Side-chain swaps in a minibinder against a DUF211 protein

The starting design is an 86-residue minibinder that lays two helices against a DUF211 domain-containing protein from Thermoproteaceae.

Target sequence: MSGGDEPLLRRVVLDVDAPSELEIIKLANELGRIKGVAAVYVKVEETDVGVLGLRIVMEGSIDFNEIRRVIEVNGAVIRSIDEVSVGEYILKG

Starting design: STKAEQERDRKLLVEYHPKAKELLKEVIETGEERELVVPAKQVPFLNVAFTRSAERNGVKVEVREEPEKDEKGRPTVRLRITLKKQ

Predicted complex (target, then binder):
């Protein structure tokens, strides 16, 4: 049992607000360097004054706390967690 | 967090981003320290806005943080922005 941490995520979909100055390629690369990440997808869904609305999809075996840390270090805010999969397989919702 | 809370948070980001950009412009133009009091939850967002905008203008900035509270006791931070010599 890992130290009371949340289970590792097989897949997660996030809605994220980021400063317009953030380079999304840099963010995607940093998320991809997290241990256990197999793939990262980042899309700009909307823009507002100074704010990018991002959809971020990640798959692998990932500690969510590391995802949150990387996002927050880049000045971004997780607006919502839209989809979560845990365990070896991804179930159809 | 509810949809209403998420929209309020986004509105605050939108409100404070232009204020930060104008403050940075003043710091670059005058070379003098400037300050801005912001809601505490905006600080990570605004730090990136300051530092990345400064980089785009060929300068680096230092952002110092002083925690405070507003008149209703809500957490705020006084940001002090100065140019870094490079």

On binder helix 1, R10 forms salt bridges with target D17 and E46, while Q6 and E7 engage target R79. Binder L13, V14 and H17 meet target D17, D48 and E21, respectively. On helix 2, F45 rests against target A18, P19 and V51, V48 also touches P19, and R52 and R56 reach the target loop bearing E21 and E23.

All structures and outcomes here are predictions from a model, and none has been checked by experiment. Each round is compared with the running best, initially the starting design.

1. Q: What does R10M, on binder helix 1, do?

A: It comes out far behind in the prediction and is dropped. The variant cannot be placed reliably, so its contacts are unknown. Methionine is long but uncharged, and losing the salt bridges to target D17 and E46 is the likely cost.

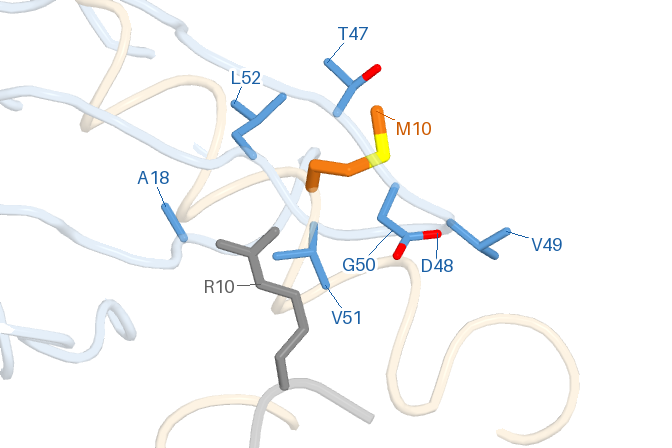
R10M laid onto the earlier pose near target D48 and V51, with the old side chain gray, the new one orange and target residues blue. The close-ups each come from a single predicted structure, whose polar contacts are dashed; the text follows the consensus of the predictions, so the two can differ.

2. Q: How do R10D and R52N, one on each helix, fare together?

A: They are predicted to destabilize the complex greatly, and neither is kept. No dependable pose emerges. Both arginines pair with target acids, and aspartate would bring negative charge toward target D17 and E46, but the blame cannot be divided.

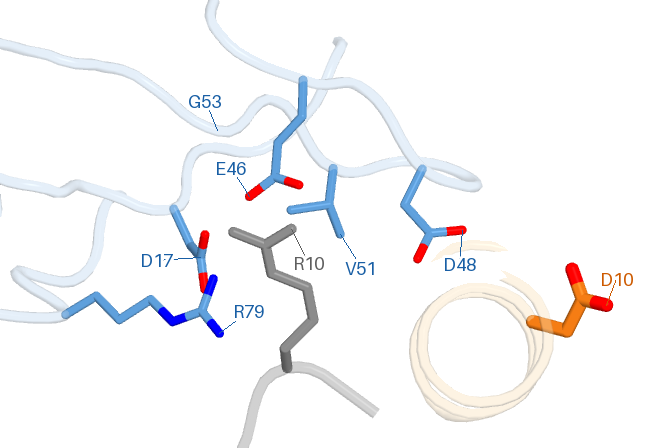
R10D laid onto the earlier pose beside target D17, E46 and R79.

3. Q: What follows from P18K, within helix 1?

A: This variant comes out far ahead in the prediction and becomes the running best. Proline only grazes target V49, and lysine makes no lasting target contact. Binder V14 gains packing on target V51, while binder V48 leaves target N74 and G75. Since proline lacks the backbone NH that helices use for hydrogen bonding, the benefit may come from a better-formed helix.

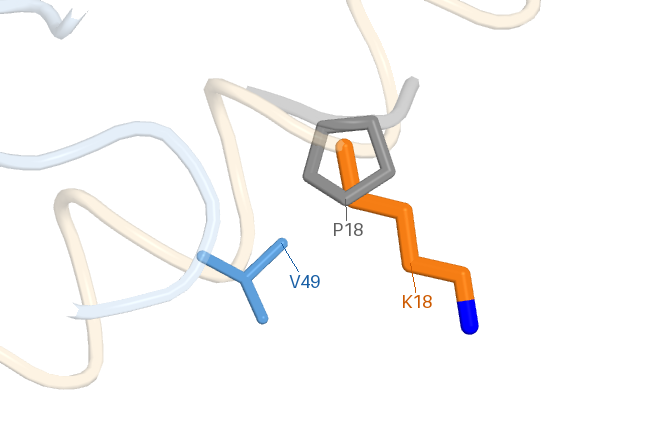
P18K near target V49.

4. Q: What happens with L13Q on helix 1?

A: It falls far behind in the prediction, so leucine stays. Both side chains lie against target D17, and the contacts do not explain the gap. Perhaps a polar amide suits this spot less well than a hydrocarbon.

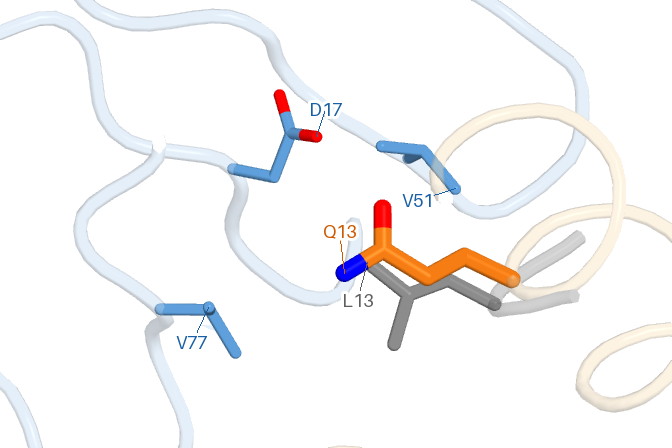
L13Q with target D17, V51 and V77.

5. Q: How does Q6R, early in helix 1, compare?

A: The prediction is essentially unchanged, and Q6 remains. Arginine still makes a backbone hydrogen bond with target R79, and it packs against R79 and S80. Bringing two positive charges together may cancel the added packing.

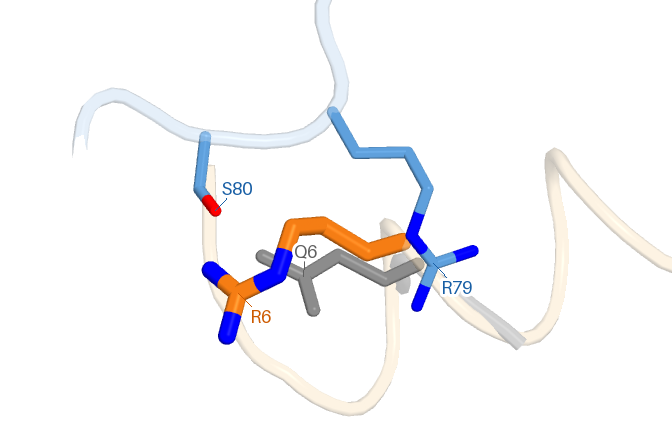
Q6R beside target R79 and S80.

6. Q: What is the effect of R52V on helix 2?

A: It comes out level in the prediction and is not adopted. Valine still touches target E21 but gives up the packing and salt bridge with E23, suggesting that this ion pair contributes little.

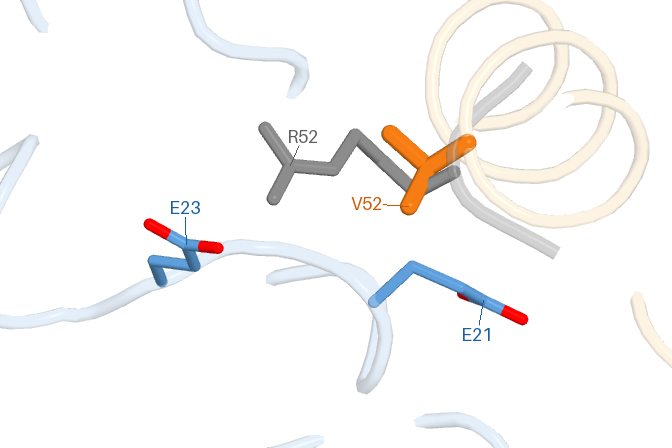
R52V with target E21 and E23.

7. Q: Where does F45W, on helix 2, leave the design?

A: Far behind in the prediction, so F45 stays. Tryptophan keeps contact with target A18, P19 and V51 and adds D17 and V77. However, binder R10, L13 and V14 lose their packing on target V51, D17 and D48, respectively. The larger ring seems to crowd helix 1 out of place.

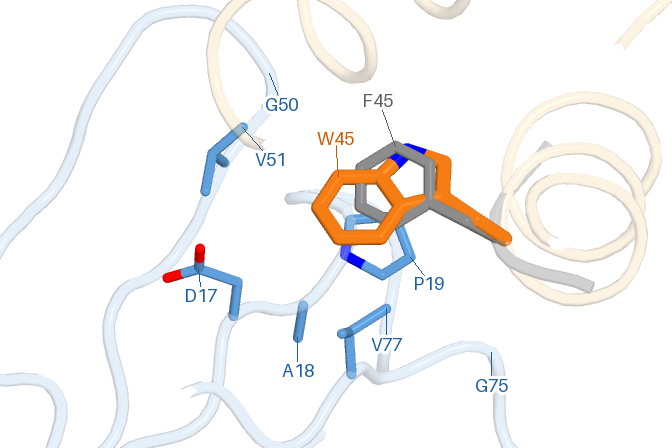
F45W among target D17, A18, P19, V51 and V77.

8. Q: What comes of R10K on helix 1?

A: The swap is predicted to destabilize the complex and is set aside. Lysine retains the salt bridge to target E46 and touches D48, but loses D17. Binder R52 also releases target E23. Arginine's broad guanidinium group probably spans two acids better than lysine's single amine.

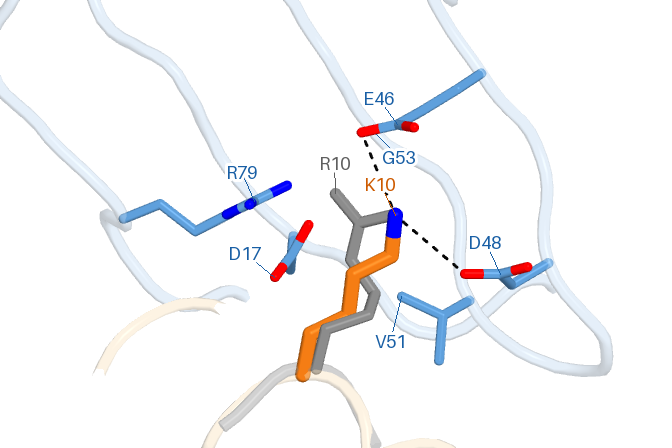
R10K facing target D17, E46 and D48.

9. Q: What if R10K is paired with F45Y?

A: The pair lands far behind in the prediction and is discarded, with no trustworthy pose. R10K alone costs less, suggesting that tyrosine adds harm, perhaps by pressing a hydroxyl into the nonpolar patch of target A18, P19 and V51.

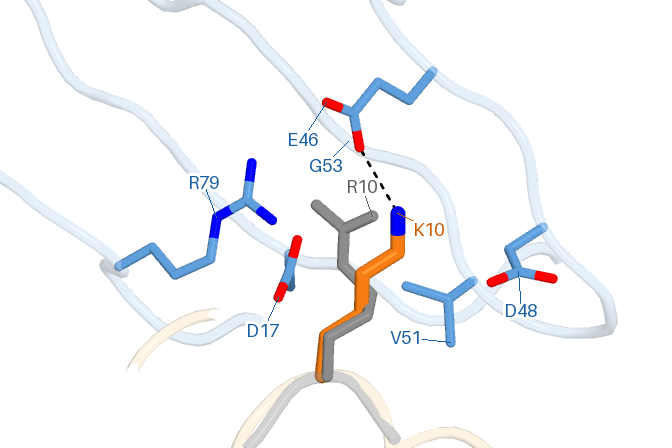
R10K in the double variant, near target D17, E46 and V51.

10. Q: How does V14L, on helix 1, fare?

A: It comes out behind in the prediction, and valine is retained. Either residue lies against target D48 and V51, and binder R10 even gains a salt bridge to D48. The contacts offer no clear reason for the loss.

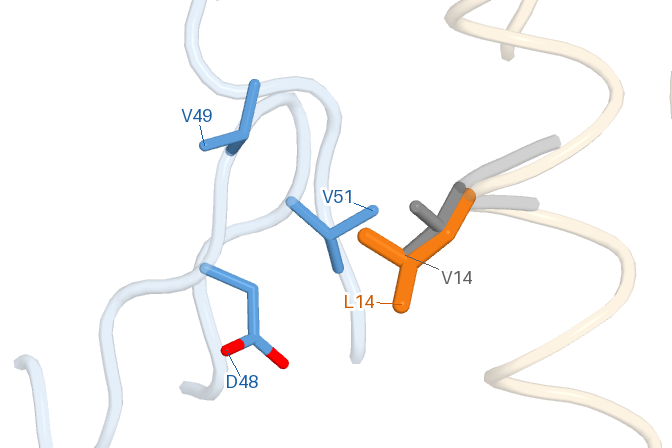
V14L with target D48, V49 and V51.

11. Q: What does S53Y do on helix 2?

A: A less stable complex is predicted, so serine stays. Serine hydrogen-bonds to target E21, which tyrosine hardly contacts, and binder K21 loses its salt bridge to the same glutamate. The ring may be too bulky for this polar cluster.

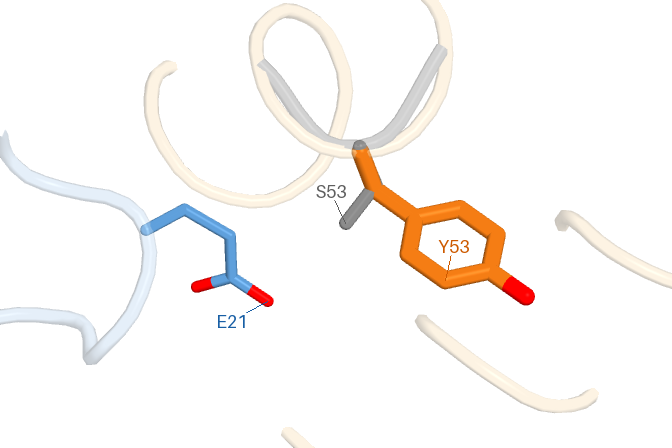
S53Y beside target E21.

12. Q: What results from P44N, early in helix 2?

A: The two designs are about even in the prediction, and the running best stands. Proline skims target E72 and G75, whereas asparagine hydrogen-bonds to the E72 backbone. Binder R52 meanwhile loses packing on target E23, so small changes may offset each other.

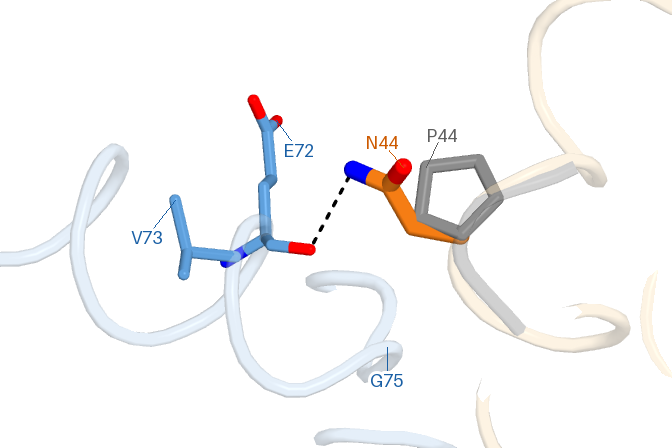
P44N near target E72, V73 and G75.

13. Q: How does A49V, on helix 2, compare?

A: It is predicted to stabilize the complex and joins P18K in the running best. Alanine scarcely reaches target E21, while valine rests against it. The extra methyl groups plausibly fill a gap, outweighing the packing lost between binder R10 and target V51.

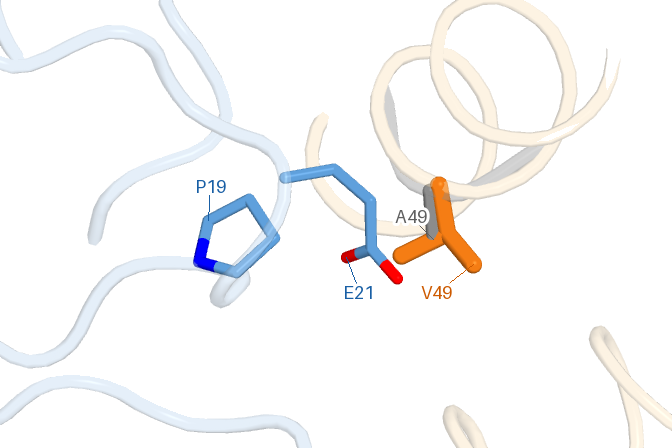
A49V with target P19 and E21.

14. Q: What happens when R10T accompanies V48W?

A: The design drops far behind in the prediction, and both swaps are rejected. Threonine hydrogen-bonds to target D17 but forms no salt bridges. Tryptophan extends beyond target P19 and E21 to L22, N74 and G75. Among other shifts, binder E7 loses its bridge to target R79, and binder V49 and R52 stop packing on target E21. Earlier rounds make the missing arginine a suspect, but V48W is untested alone.

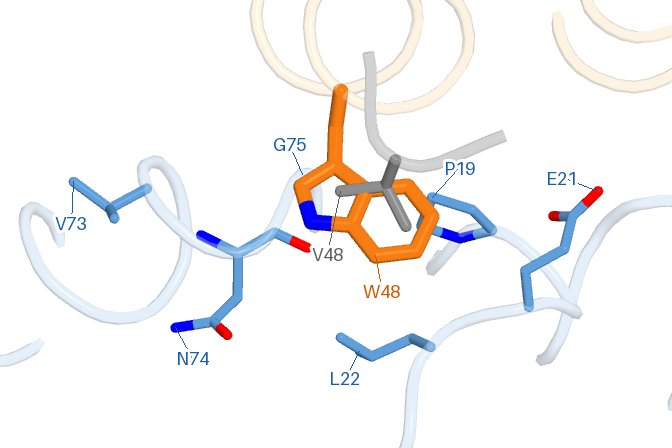
V48W among target P19, E21, L22, N74 and G75.

15. Q: What do H17K and R52K, one on each helix, do together?

A: A large destabilization is predicted, so neither carries forward. Binder K17 trades histidine's hydrogen bond and packing on target E21 for a salt bridge, and hydrogen-bonds to target S20 and G50. K52 keeps arginine's main contacts. Binder V49 and R56 also lose packing on target E21, which may matter more than the new bonds, though neither swap is isolated.

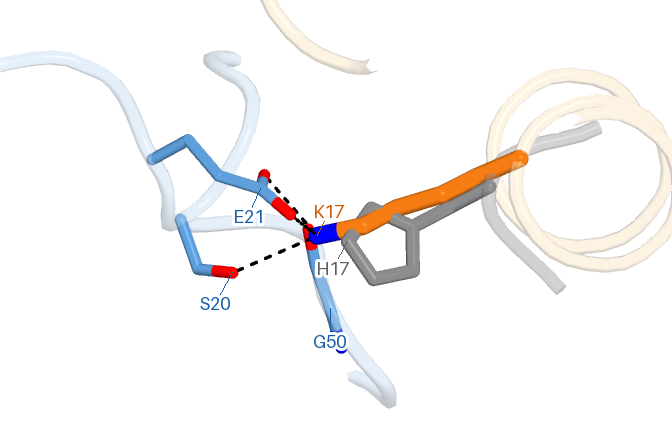
H17K with target S20, E21 and G50.

16. Q: How does R10E fare alongside S53R?

A: This combination comes out far behind in the prediction and is dropped. Binder E10 pairs with target R79 but sits near the like-charged D17, and the bridges to D17 and E46 vanish. Binder R53 pairs with target E21. Binder E7 and K21 lose their own bridges to R79 and E21, so the new pairs appear merely to replace old ones.

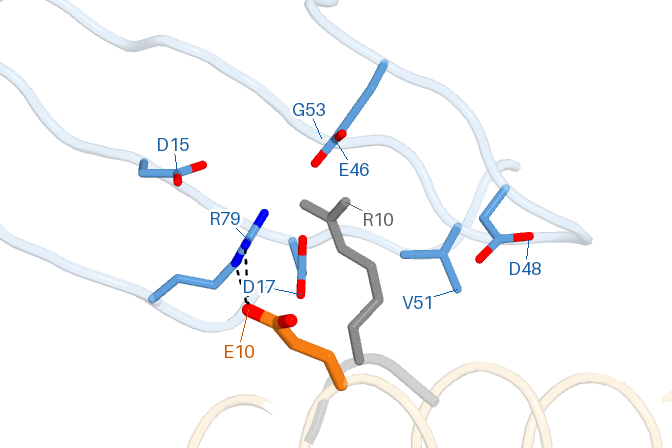
R10E near target D17, E46 and R79.

17. Q: What does P44N do with A49V present?

A: It makes no appreciable difference to the prediction and is left out. Asparagine again bonds to the backbone of target E72 and now packs against that residue too, apparently for little gain over proline.

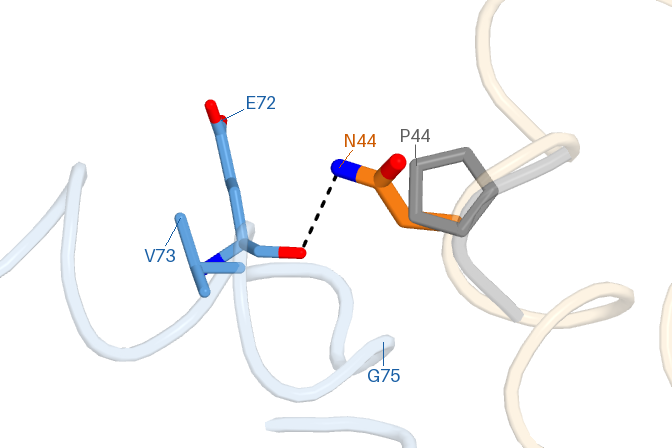
P44N beside target E72, V73 and G75.

18. Q: What if P44N comes with Q42I, in a binder loop?

A: Together they come out ahead in the prediction, and both enter the running best. N44 bonds to the target E72 backbone, binder S1 gains a hydrogen bond to the target R79 backbone, and binder R10 regains target V51. Since P44N alone is neutral, Q42I seems to help, by itself or with N44. Neither Q42 nor I42 touches the target consistently, so the mechanism is unclear.

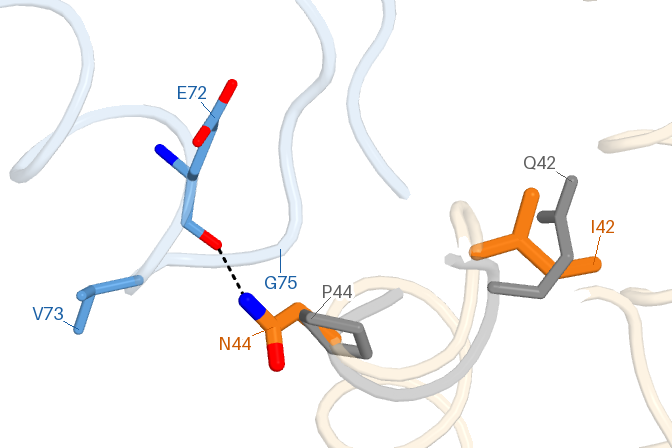
P44N and Q42I, with target E72, V73 and G75.

19. Q: What is the effect of Q6A on helix 1?

A: Predicted stability is about the same, and glutamine stays. Alanine still touches target R79, and binder L13 gains contact with target V77. The hydrogen bonds from binder Q6 and S1 to the R79 backbone disappear, so they seem dispensable.

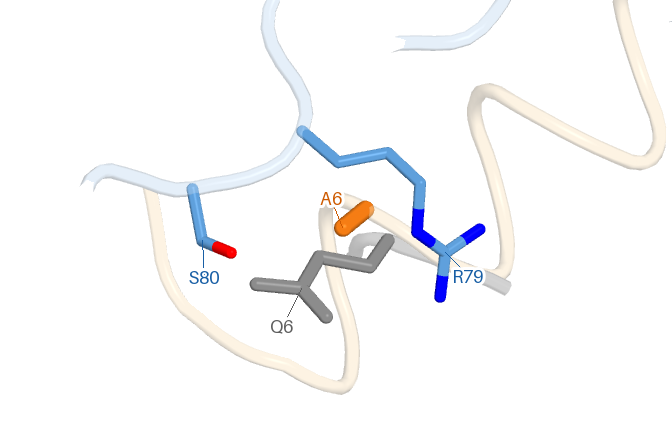
Q6A beside target R79 and S80.

The best design overall comes from round 18. It carries P18K, Q42I, P44N and A49V and comes out far ahead of the start in the prediction, with a confidently modelled interface.

Final design: STKAEQERDRKLLVEYHKKAKELLKEVIETGEERELVVPAKIVNFLNVVFTRSAERNGVKVEVREEPEKDEKGRPTVRLRITLKKQ

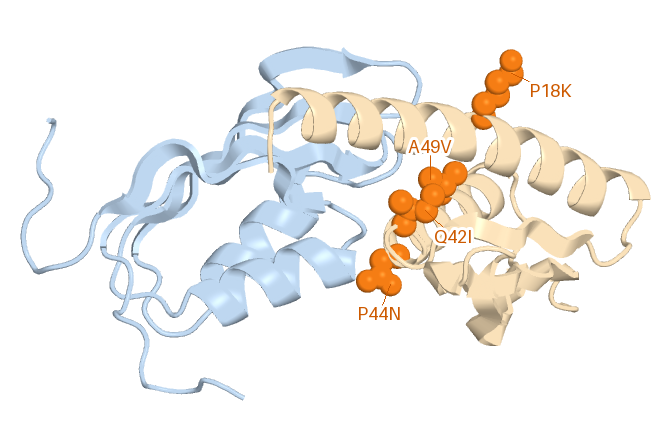
The final complex, with the target pale blue, the binder pale orange and side chains that differ from the start as orange spheres.

Against this target, the predictions favor arginine at binder position 10, facing the acidic strand residues D17, E46 and D48. Every variant without it falls behind, even with lysine. They also favor closely fitted nonpolar side chains: binder F45 on target A18, P19 and V51, with L13 and V14 alongside. Around target E21, they favor binder H17 and a small hydrogen-bonding residue at 53, with valine at 49 for packing.

Away from direct contact, the predictions prefer lysine to proline at binder position 18, and I42 together with N44. Positions 6 and 52 tolerate the single swaps tried. The changes to avoid, by these predictions, are extra bulk at 14, 45 or 53, a polar amide at 13, and new contacts that come at the expense of R10's salt bridges or the packing around target E21.